User: The target is the bacterial high frequency lysogenization protein HflD homolog: MNEQLHNRTMAFAGILQAIAQVQYLARHGESDTDELAASLHTILVTDPETPADVYQDKAGLHKGYQLVLNQLGDSSQKDVEITRYLVGILALERKLARSNSGLSMLAERINQVNRQLHHFAITDEQVIANLASIYSDIISNLGPKIQISGNPLCLQRPIVQQKIRALLLAAMRSAVLWRQLGGKRRHLVFARKAILDTAKKSLTL
The starting nanobody is: QVQLQESGGGLVQAGGSLRLSCAASGNSGAINDVGWYRQAPGKEREFVAAIKLWFVKQYADSVKGRFTISRDNAKNTVYLQMNSLKPEDTAVYYCASGGREYWGQGTQVTVSS

This is the structural model for those sequences.
């Protein structure tokens, strides 16, 4: 029970970690290469031995855990945009879970990306473009599209659009894990204290 | 084209264990979404367990806690570990790709009381 709650909270932080980067890219047109790589890498972990194996760099979840505290805590200044993106990701994940063809196409495309990594880094533009196309071709067609708000000058740049889509795919990856670990929307309303306590412990480590 | 071949079936006493294997050949990506199904005499084929992308595992209620699905990418093989077997588990067990377009020939599992 405590171990599953720990891992479930970690997956939830993984969703928010990717979403935080989406928001920053949309507003500022920039990304931290290490944070981007950490989130994008989770997409490629298809056969983890434990839930923690999905997140190879625990420092890459720091902003995600901070958002758990901000969004679920008693703060009067919750970020409504982060919540909107989160709700969108969770809705698309439900659609993906019911789509056998979607999961099969994802598997094939992710295998292609894994082969691509024999010659390129995960943050190389051609890899990011491939991840972005996977999101566009498979995920964004499953349901209502997630509207990304931000600076139009940033959002018009193709590389910013591609990084955002790749990160939305990473958010989807963590959302799948969260549901596998028993995550439910009602926990975010009626069981917040346990999640908050777990996130606080994870930030001190 | 994908070819799937089951193995590991046999006769076992109630309470015993068996491990079924599903070896995939051809398109290696097929093992990212593999399901196990079973068919008892006179009954329709029913879902048992599946392993999907991102290690998503699903189990029929009748086998939860007793059966475990896993994958070995190096051997291109999916396994079904069946513990605490009951006579009701007697069936031909088939593996199939996620789209259920490709099926193995099946392996007989017989659980005696």
């Amino acid at each position: 029970m405590n171990e599953q709650l720990h891992n479930r909270t970690m997956a939830f932080a993984g969703i928010l970690q990717a979403i935080a980067q989406v928001q920053y890219l949309a507003r500022h047109g920039e990304s931290d290469t290490d944070e981007l790589a950490a989130s994008l890498h989770t997409i490629l972990v298809t056969d983890p031995e434990t839930p923690a194996d999905v997140y190879q760099d625990k420092a890459g979840l720091h902003k995600g855990y901070q958002l758990v505290l901000n969004q679920l805590g008693d703060s009067s200044q919750k970020d409504v945009e982060i919540t909107r993106y989160l709700v969108g990701i969770l809705a698309l994940e439900r659609k993906l879970a019911r789509s056998n063809s979607g999961l099969s196409m994802l598997a094939e495309r992710i295998n292609q990306v894994n082969r691509q990594l024999h010659h390129f880094a995960i943050t190389d533009e051609q890899v990011i473009a491939n991840l972005a196309s996977i999101y566009s071709d498979i995920i964004s067609n499953l349901g209502p599209k997630i509207q990304i708000s931000g600076n139009p000058l940033c959002l018009q740049r193709p590389i910013v659009q591609q990084k955002i889509r790749a990160l939305l795919l990473a958010a989807m990856r963590s959302a799948v894990l969260w549901r596998q670990l028993g995550g439910k929307r009602r926990h975010l309303v009626f069981a917040r204290k346990a999640i908050l306590d777990t996130a606080k412990k994870s930030l001190t480590l | 084209q994908v070819q799937l071949q089951e193995s590991g079936g046999g006769l076992v006493q109630a309470g015993g264990s068996l491990r079924l294997s599903c070896a995939a050949s051809g398109n290696s990506g097929a093992i990212n979404d593999v399901g196990w199904y079973r068919q008892a005499p006179g009954k329709e084929r029913e879902f048992v367990a599946a392993i999907k992308l991102w290690f998503v595992k699903q189990y029929a209620d009748s086998v939860k806690g007793r059966f475990t699905i896993s994958r070995d990418n190096a051997k291109n093989t999916v396994y079904l570990q069946m513990n605490s077997l009951k006579p009701e588990d007697t069936a031909v067990y088939y593996c199939a790709s996620g789209g259920r377009e490709y099926w193995g020939q099946g392996t007989q599992v017989t659980v005696s009381s």
Where do they meet?

Model: The modelled site combines a target loop, Val45 to Thr50, with neighboring helices. The binder's CDR2 loop places Leu53 and Trp54 against a largely hydrophobic patch that includes target Ile43, Leu106, Ile110 and Val176. Numbering is sequential along each chain, not an antibody scheme. All structures and outcomes here come from computation, not from measurements of binding.

User: What happens to the binder with valine in place of Asn32 and arginine in place of Trp54?

Model: This step is predicted to destabilize the complex. No reliable pose emerges, but charged arginine seems ill suited to tryptophan's nonpolar surroundings. The starting nanobody remains the working design, which changes only when a step improves on it.

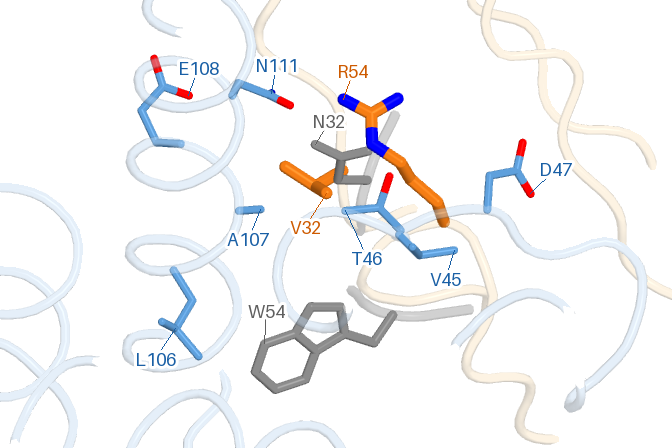
Arg54 and Val32 overlaid on the earlier pose near target Thr46 and Ala107, with old side chains gray, new ones orange and target residues blue. Each close-up shows one of several predicted models, with close polar atoms joined by dashes; the description keeps to bonds found in a majority of the models.

User: And isoleucine in place of Lys52, histidine in place of Trp54 and threonine in place of Lys57?

Model: Destabilization is predicted, with the binder's placement uncertain. These CDR2 mutations remove the lysine that hydrogen-bonds to target Asn100, and histidine may fill the hydrophobic patch poorly.

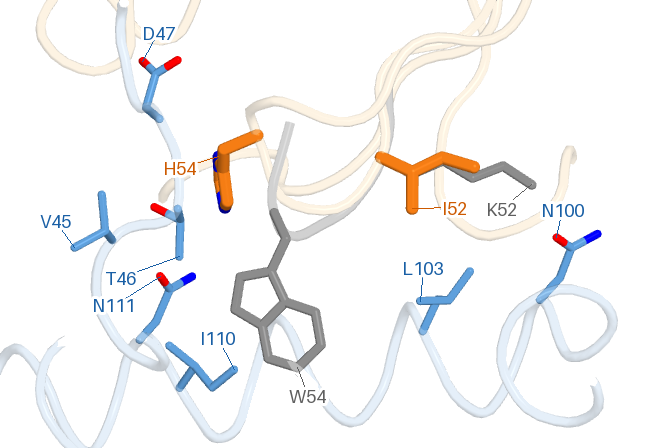
His54 and Ile52 overlaid on the earlier pose near target Asn100 and Ile110.

User: Arginine in place of Asn27, isoleucine in place of Asn32 and glutamine in place of Trp54?

Model: These too are expected to destabilize the complex. The new contacts are unclear, but the two CDR1 asparagines have little or no contact to lose, so suspicion falls on the missing tryptophan ring.

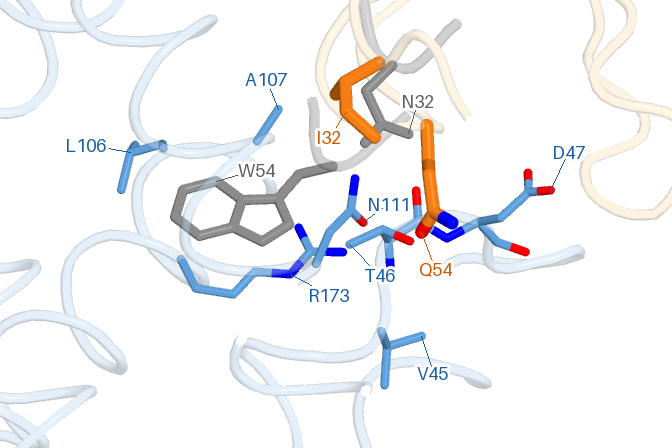
Gln54 and Ile32 overlaid on the earlier pose near target Leu106 and Asn111.

User: Tryptophan in place of Asn27, isoleucine in place of Gly29 and serine in place of Phe55?

Model: This step is predicted to stabilize the complex greatly and becomes the working design. Neither new CDR1 residue holds a contact, and serine gives up phenylalanine's packing against target Asp47. The binder shifts: its Ile51 now meets that aspartate, and its Trp54 backbone hydrogen-bonds to target Thr46 and Arg173 instead of Gln180. The smaller serine may let CDR2 reseat, though its effect is not isolated.

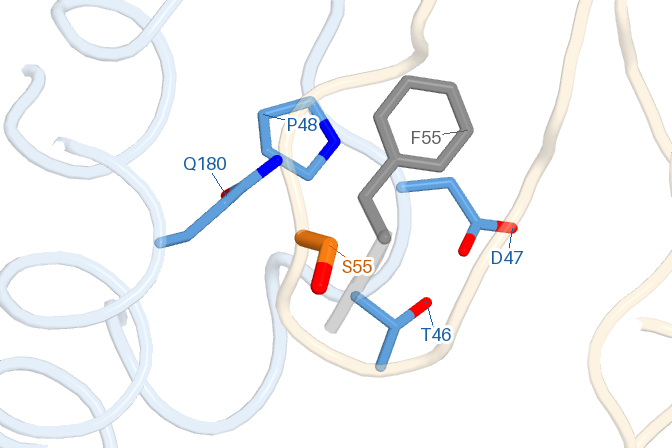
Serine in place of Phe55, beside target Asp47 and Pro48.

User: What about serine in place of Ile51 and phenylalanine in place of Tyr59?

Model: The prediction is a less stable complex. Serine trades packing against target Asp47 for a hydrogen bond, while phenylalanine lacks the hydroxyl that bonds to target Glu49.

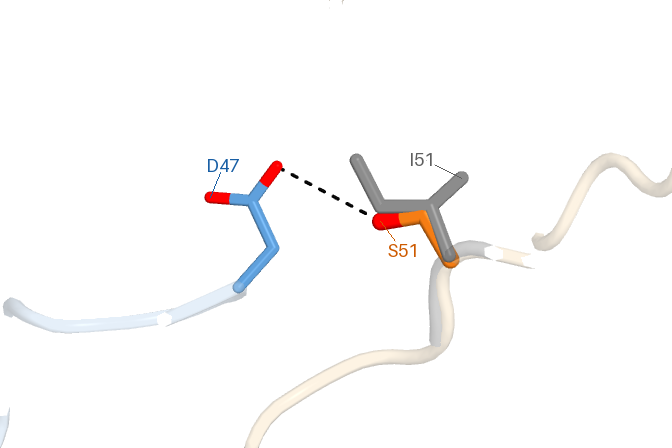
Serine in place of Ile51, beside target Asp47.

User: Aspartate in place of Asn32, alanine in place of Val56 and isoleucine in place of Tyr59?

Model: Strong destabilization is predicted, without a dependable pose. Alanine probably cannot match valine's packing against target Thr50 and Pro51, and isoleucine's side chain cannot hydrogen-bond to target Glu49.

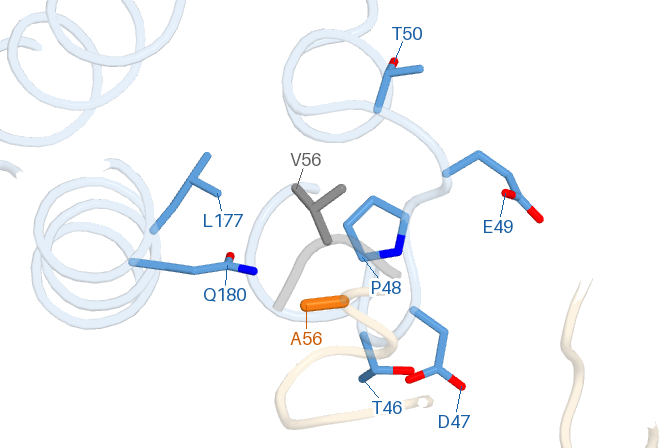
Ala56 overlaid on the earlier pose near target Thr50 and Gln180.

User: Valine in place of Ile31 and asparagine in place of Tyr59?

Model: Together they are predicted to destabilize the complex sharply. Binder residue 31 leaves target Ser104, Ala107 and Glu108 for Asn111, and the bond from residue 59 to target Glu49 disappears. The shifted binder gains some helix contacts but loosens its hold on the target loop, which may be the greater cost.

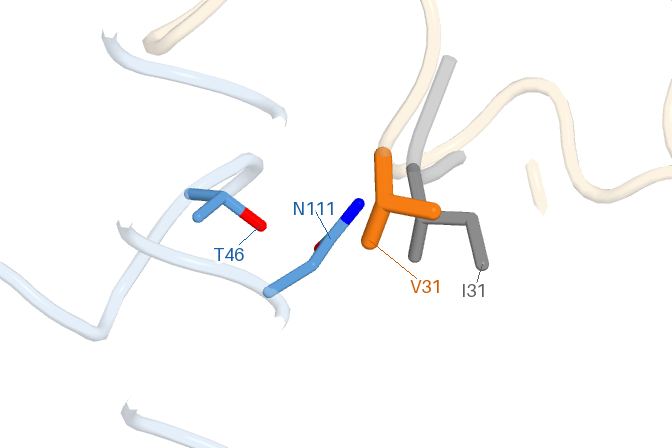
Valine in place of Ile31 near target Thr46 and Asn111, with the old binder overlaid on the new pose.

User: Glycine in place of Asn32, glycine in place of Leu53 and phenylalanine in place of Trp54?

Model: The computed complex is far less stable, and its geometry is uncertain. Glycine has no side chain to replace leucine's against target Thr46, Leu106 and Ala107. Phenylalanine lacks the ring NH that tryptophan offers the backbone of target Ile43.

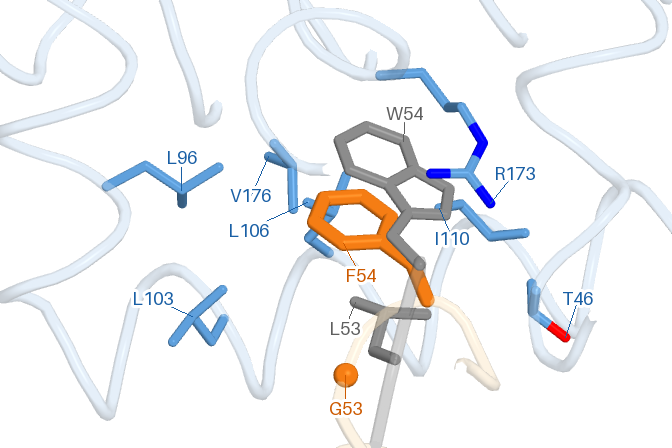
Phe54 and Gly53 overlaid on the earlier pose near target Leu106 and Val176.

User: Tyrosine in place of Trp54, tryptophan in place of Ser55 and alanine in place of Lys57?

Model: A large loss of stability is predicted. Tyrosine keeps the hydrogen bonds but no longer reaches target Ile110, Leu169 or Met172. Alanine keeps the backbone bond to target Pro48 but forfeits the salt bridge to Glu49. New packing of binder Trp55 against target Gln180 apparently cannot compensate.

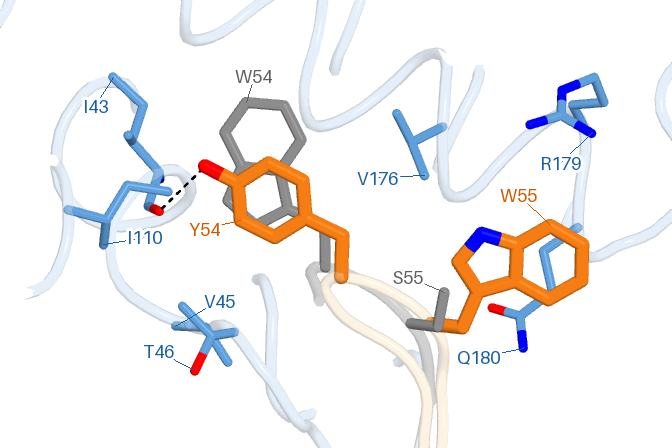
Tyr54 and Trp55 of the binder among target Ile43, Ile110 and Gln180.

User: Serine in place of Leu53, glycine in place of Ser55 and histidine in place of Val56?

Model: They are expected to destabilize the complex severely. No trustworthy pose results, but losing the aliphatic packing on both sides of binder Trp54 is a plausible cause.

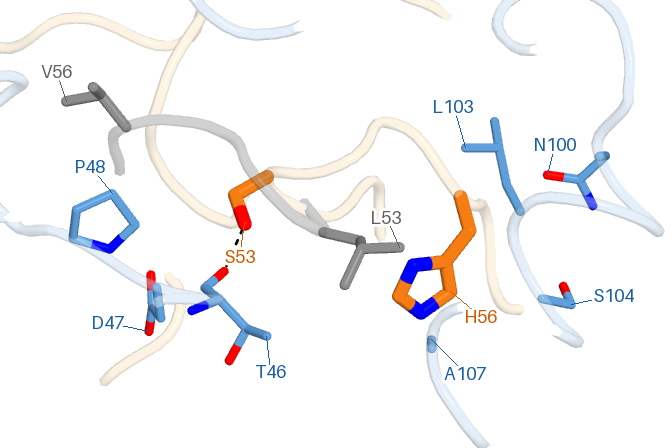
Ser53 and His56 of the binder with target Thr46, Pro48 and Ala107.

User: How about aspartate in place of Lys52 and glutamate in place of Ser55?

Model: Predicted stability falls steeply. Both original residues only brush the target, but they lie near its Asp47, so two added negative charges may be repelled. There is no reliable pose to confirm this.

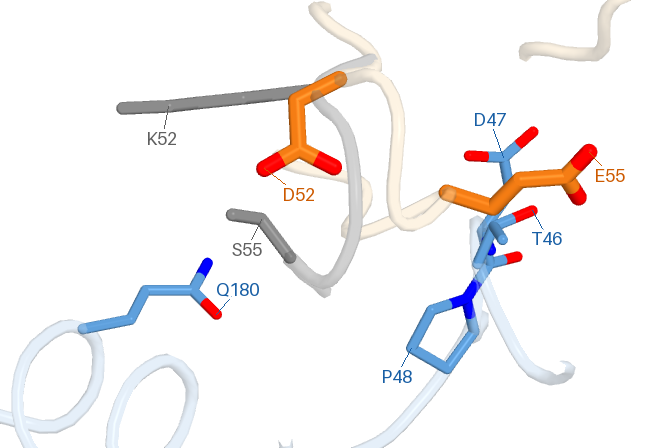
Glu55 and Asp52 overlaid on the earlier pose near target Asp47 and Gln180.

User: Asparagine in place of Trp27, glycine in place of Ile29 and tyrosine in place of Asn32?

Model: This step is predicted to stabilize the complex, and all three mutations join the working design. Two restore starting residues, hinting that Ser55 matters most in the earlier gain. Binder Gly29 grazes target Ser104 and Glu108, and binder Tyr32 grazes target Ala107, too lightly to explain the improvement.

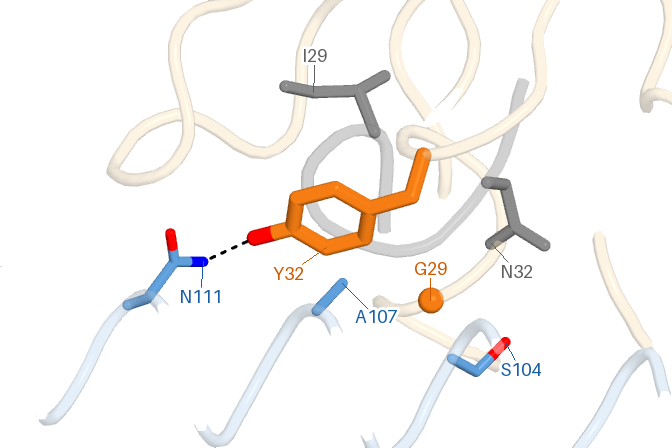
Tyr32 and Gly29 of the binder near target Ser104 and Ala107.

User: Glutamate in place of Gly29 and leucine in place of Tyr32?

Model: The pair is predicted to destabilize the complex greatly. Yet light touches give way to a salt bridge from glutamate to target Arg115 and to leucine packing against target Thr46, Ala107, Ile110 and Asn111. The contacts do not explain this outcome.

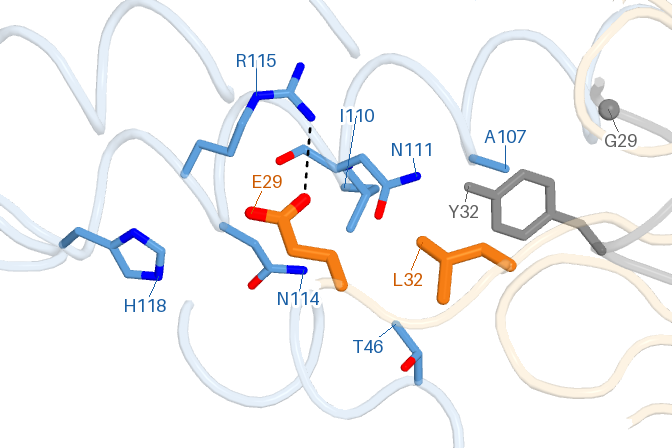
Leu32 and Glu29 of the binder near target Ile110 and Arg115.

User: Serine in place of Leu53, isoleucine in place of Val56 and tryptophan in place of Tyr59?

Model: Predicted stability is about unchanged, so the working design stays. Serine loses leucine's helix packing, while isoleucine rests against target Pro51 and Leu177. New hydrogen bonds from binder Trp54 and Ser55 to target Gln180 may offset the loss.

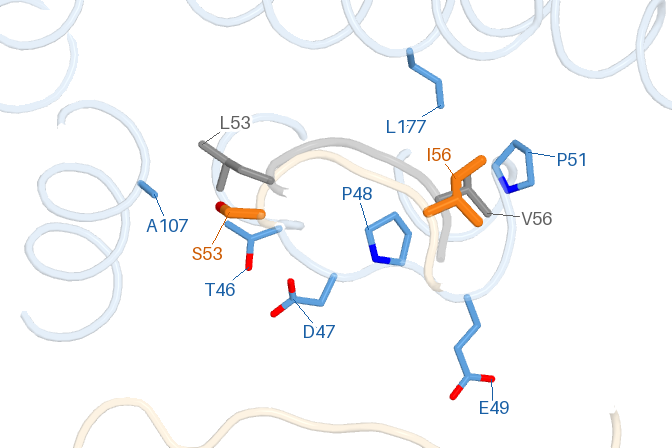
Ile56 and Ser53 of the binder near target Pro51, Ala107 and Leu177.

User: Aspartate in place of both Val56 and Tyr59?

Model: That is expected to destabilize the complex heavily. Binder Asp56 gains a salt bridge to target Arg179 but abandons Thr50 and Pro51, and the pose shifts. Extra negative charge probably sits badly beside the acidic target loop.

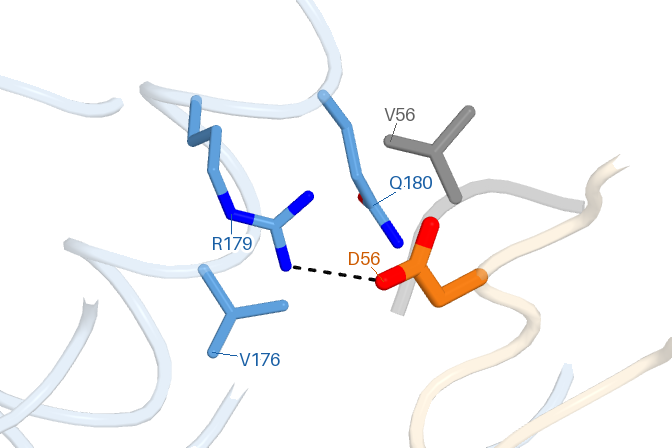
Aspartate in place of Val56 near target Arg179 and Gln180, with the old binder overlaid on the new pose.

User: Isoleucine in place of Val56 and leucine in place of Gln58?

Model: The predicted effect is roughly neutral, and neither is kept. Isoleucine, branched and nonpolar like valine, preserves the packing against target Thr50 and Pro51. Binder residue 58 only skims target Gln180 either way.

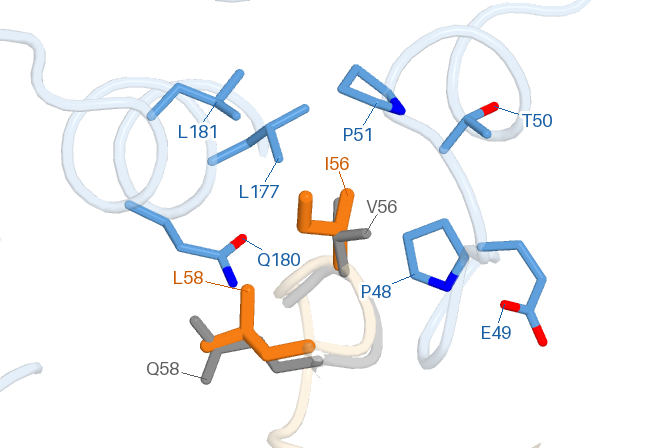
Ile56 and Leu58 of the binder near target Thr50, Pro51 and Gln180.

User: Proline in place of Ser28, threonine in place of Val56 and tyrosine in place of Lys57?

Model: Marked destabilization is predicted, leaving the pose unresolved. Likely costs include serine's hydrogen bond to target Glu108, lysine's salt bridge to target Glu49 and a polar group where valine packs.

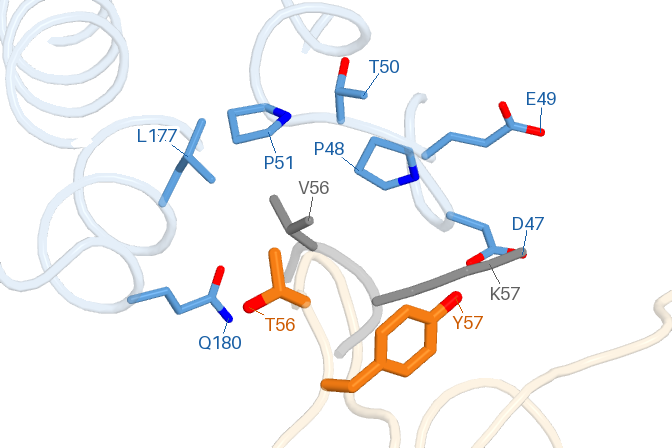
Thr56 and Tyr57 overlaid on the earlier pose near target Glu49 and Pro51.

User: Threonine in place of Ile31 and arginine in place of Lys52?

Model: These are predicted to stabilize the complex, and both are carried forward. Binder residue 31 has no lasting contact before or after, and arginine adds only a faint touch on target Ala97, so the reason is unclear.

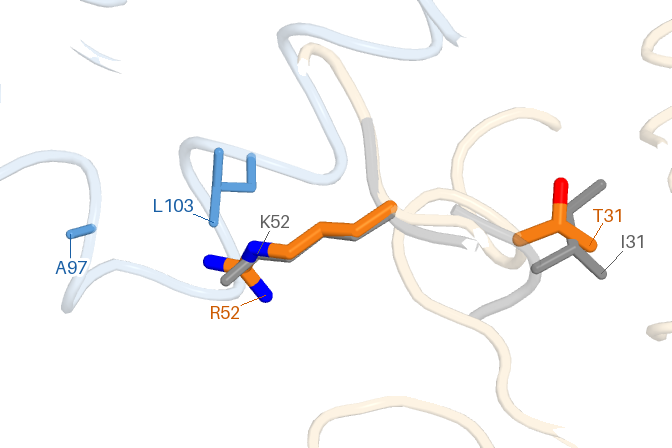
Arg52 and Thr31 of the binder, with target Ala97 and Leu103.

User: Which design comes out best?

Model: The best by prediction is: QVQLQESGGGLVQAGGSLRLSCAASGNSGATYDVGWYRQAPGKEREFVAAIRLWSVKQYADSVKGRFTISRDNAKNTVYLQMNSLKPEDTAVYYCASGGREYWGQGTQVTVSS
It differs from the start by Thr31, Tyr32, Arg52 and Ser55, and its confidently modelled complex is predicted to be far more stable. Here its Tyr32 hydrogen-bonds to target Asn100 and lies against target Leu103 and Ser104.

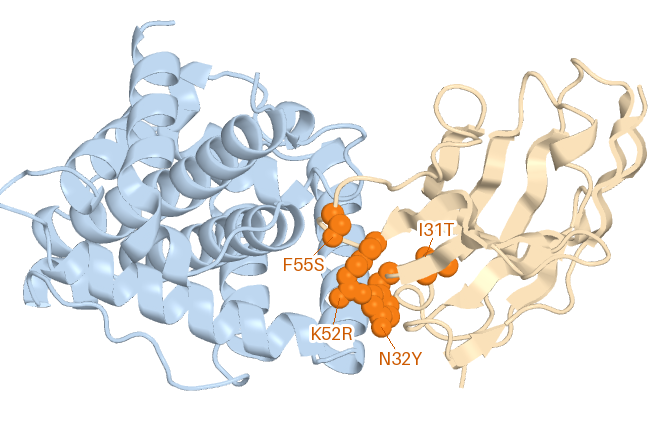
The whole final complex, target pale blue and binder pale orange, with side chains that differ from the start as orange spheres.

User: What does this target want from a binder?

Model: The predictions favor a CDR2 anchored by Trp54, which fills the hydrophobic patch and hydrogen-bonds to the backbone of target Ile43. Every step replacing it fares worse, though always alongside other mutations.

Along the target loop, they favor binder Ile51 against target Asp47, valine or isoleucine at binder position 56 against target Pro51, and binder Lys57 and Tyr59 paired with target Glu49. A small serine at 55, tyrosine at 32, and threonine at 31 with arginine at 52 accompany the binder's gains, though none is tested alone. Its Leu53 adds packing but appears replaceable in one combination.

The predictions disfavor acidic side chains near target Asp47 and Glu49, and small or polar ones at binder position 56. Extra contacts alone do not ensure a more stable predicted complex.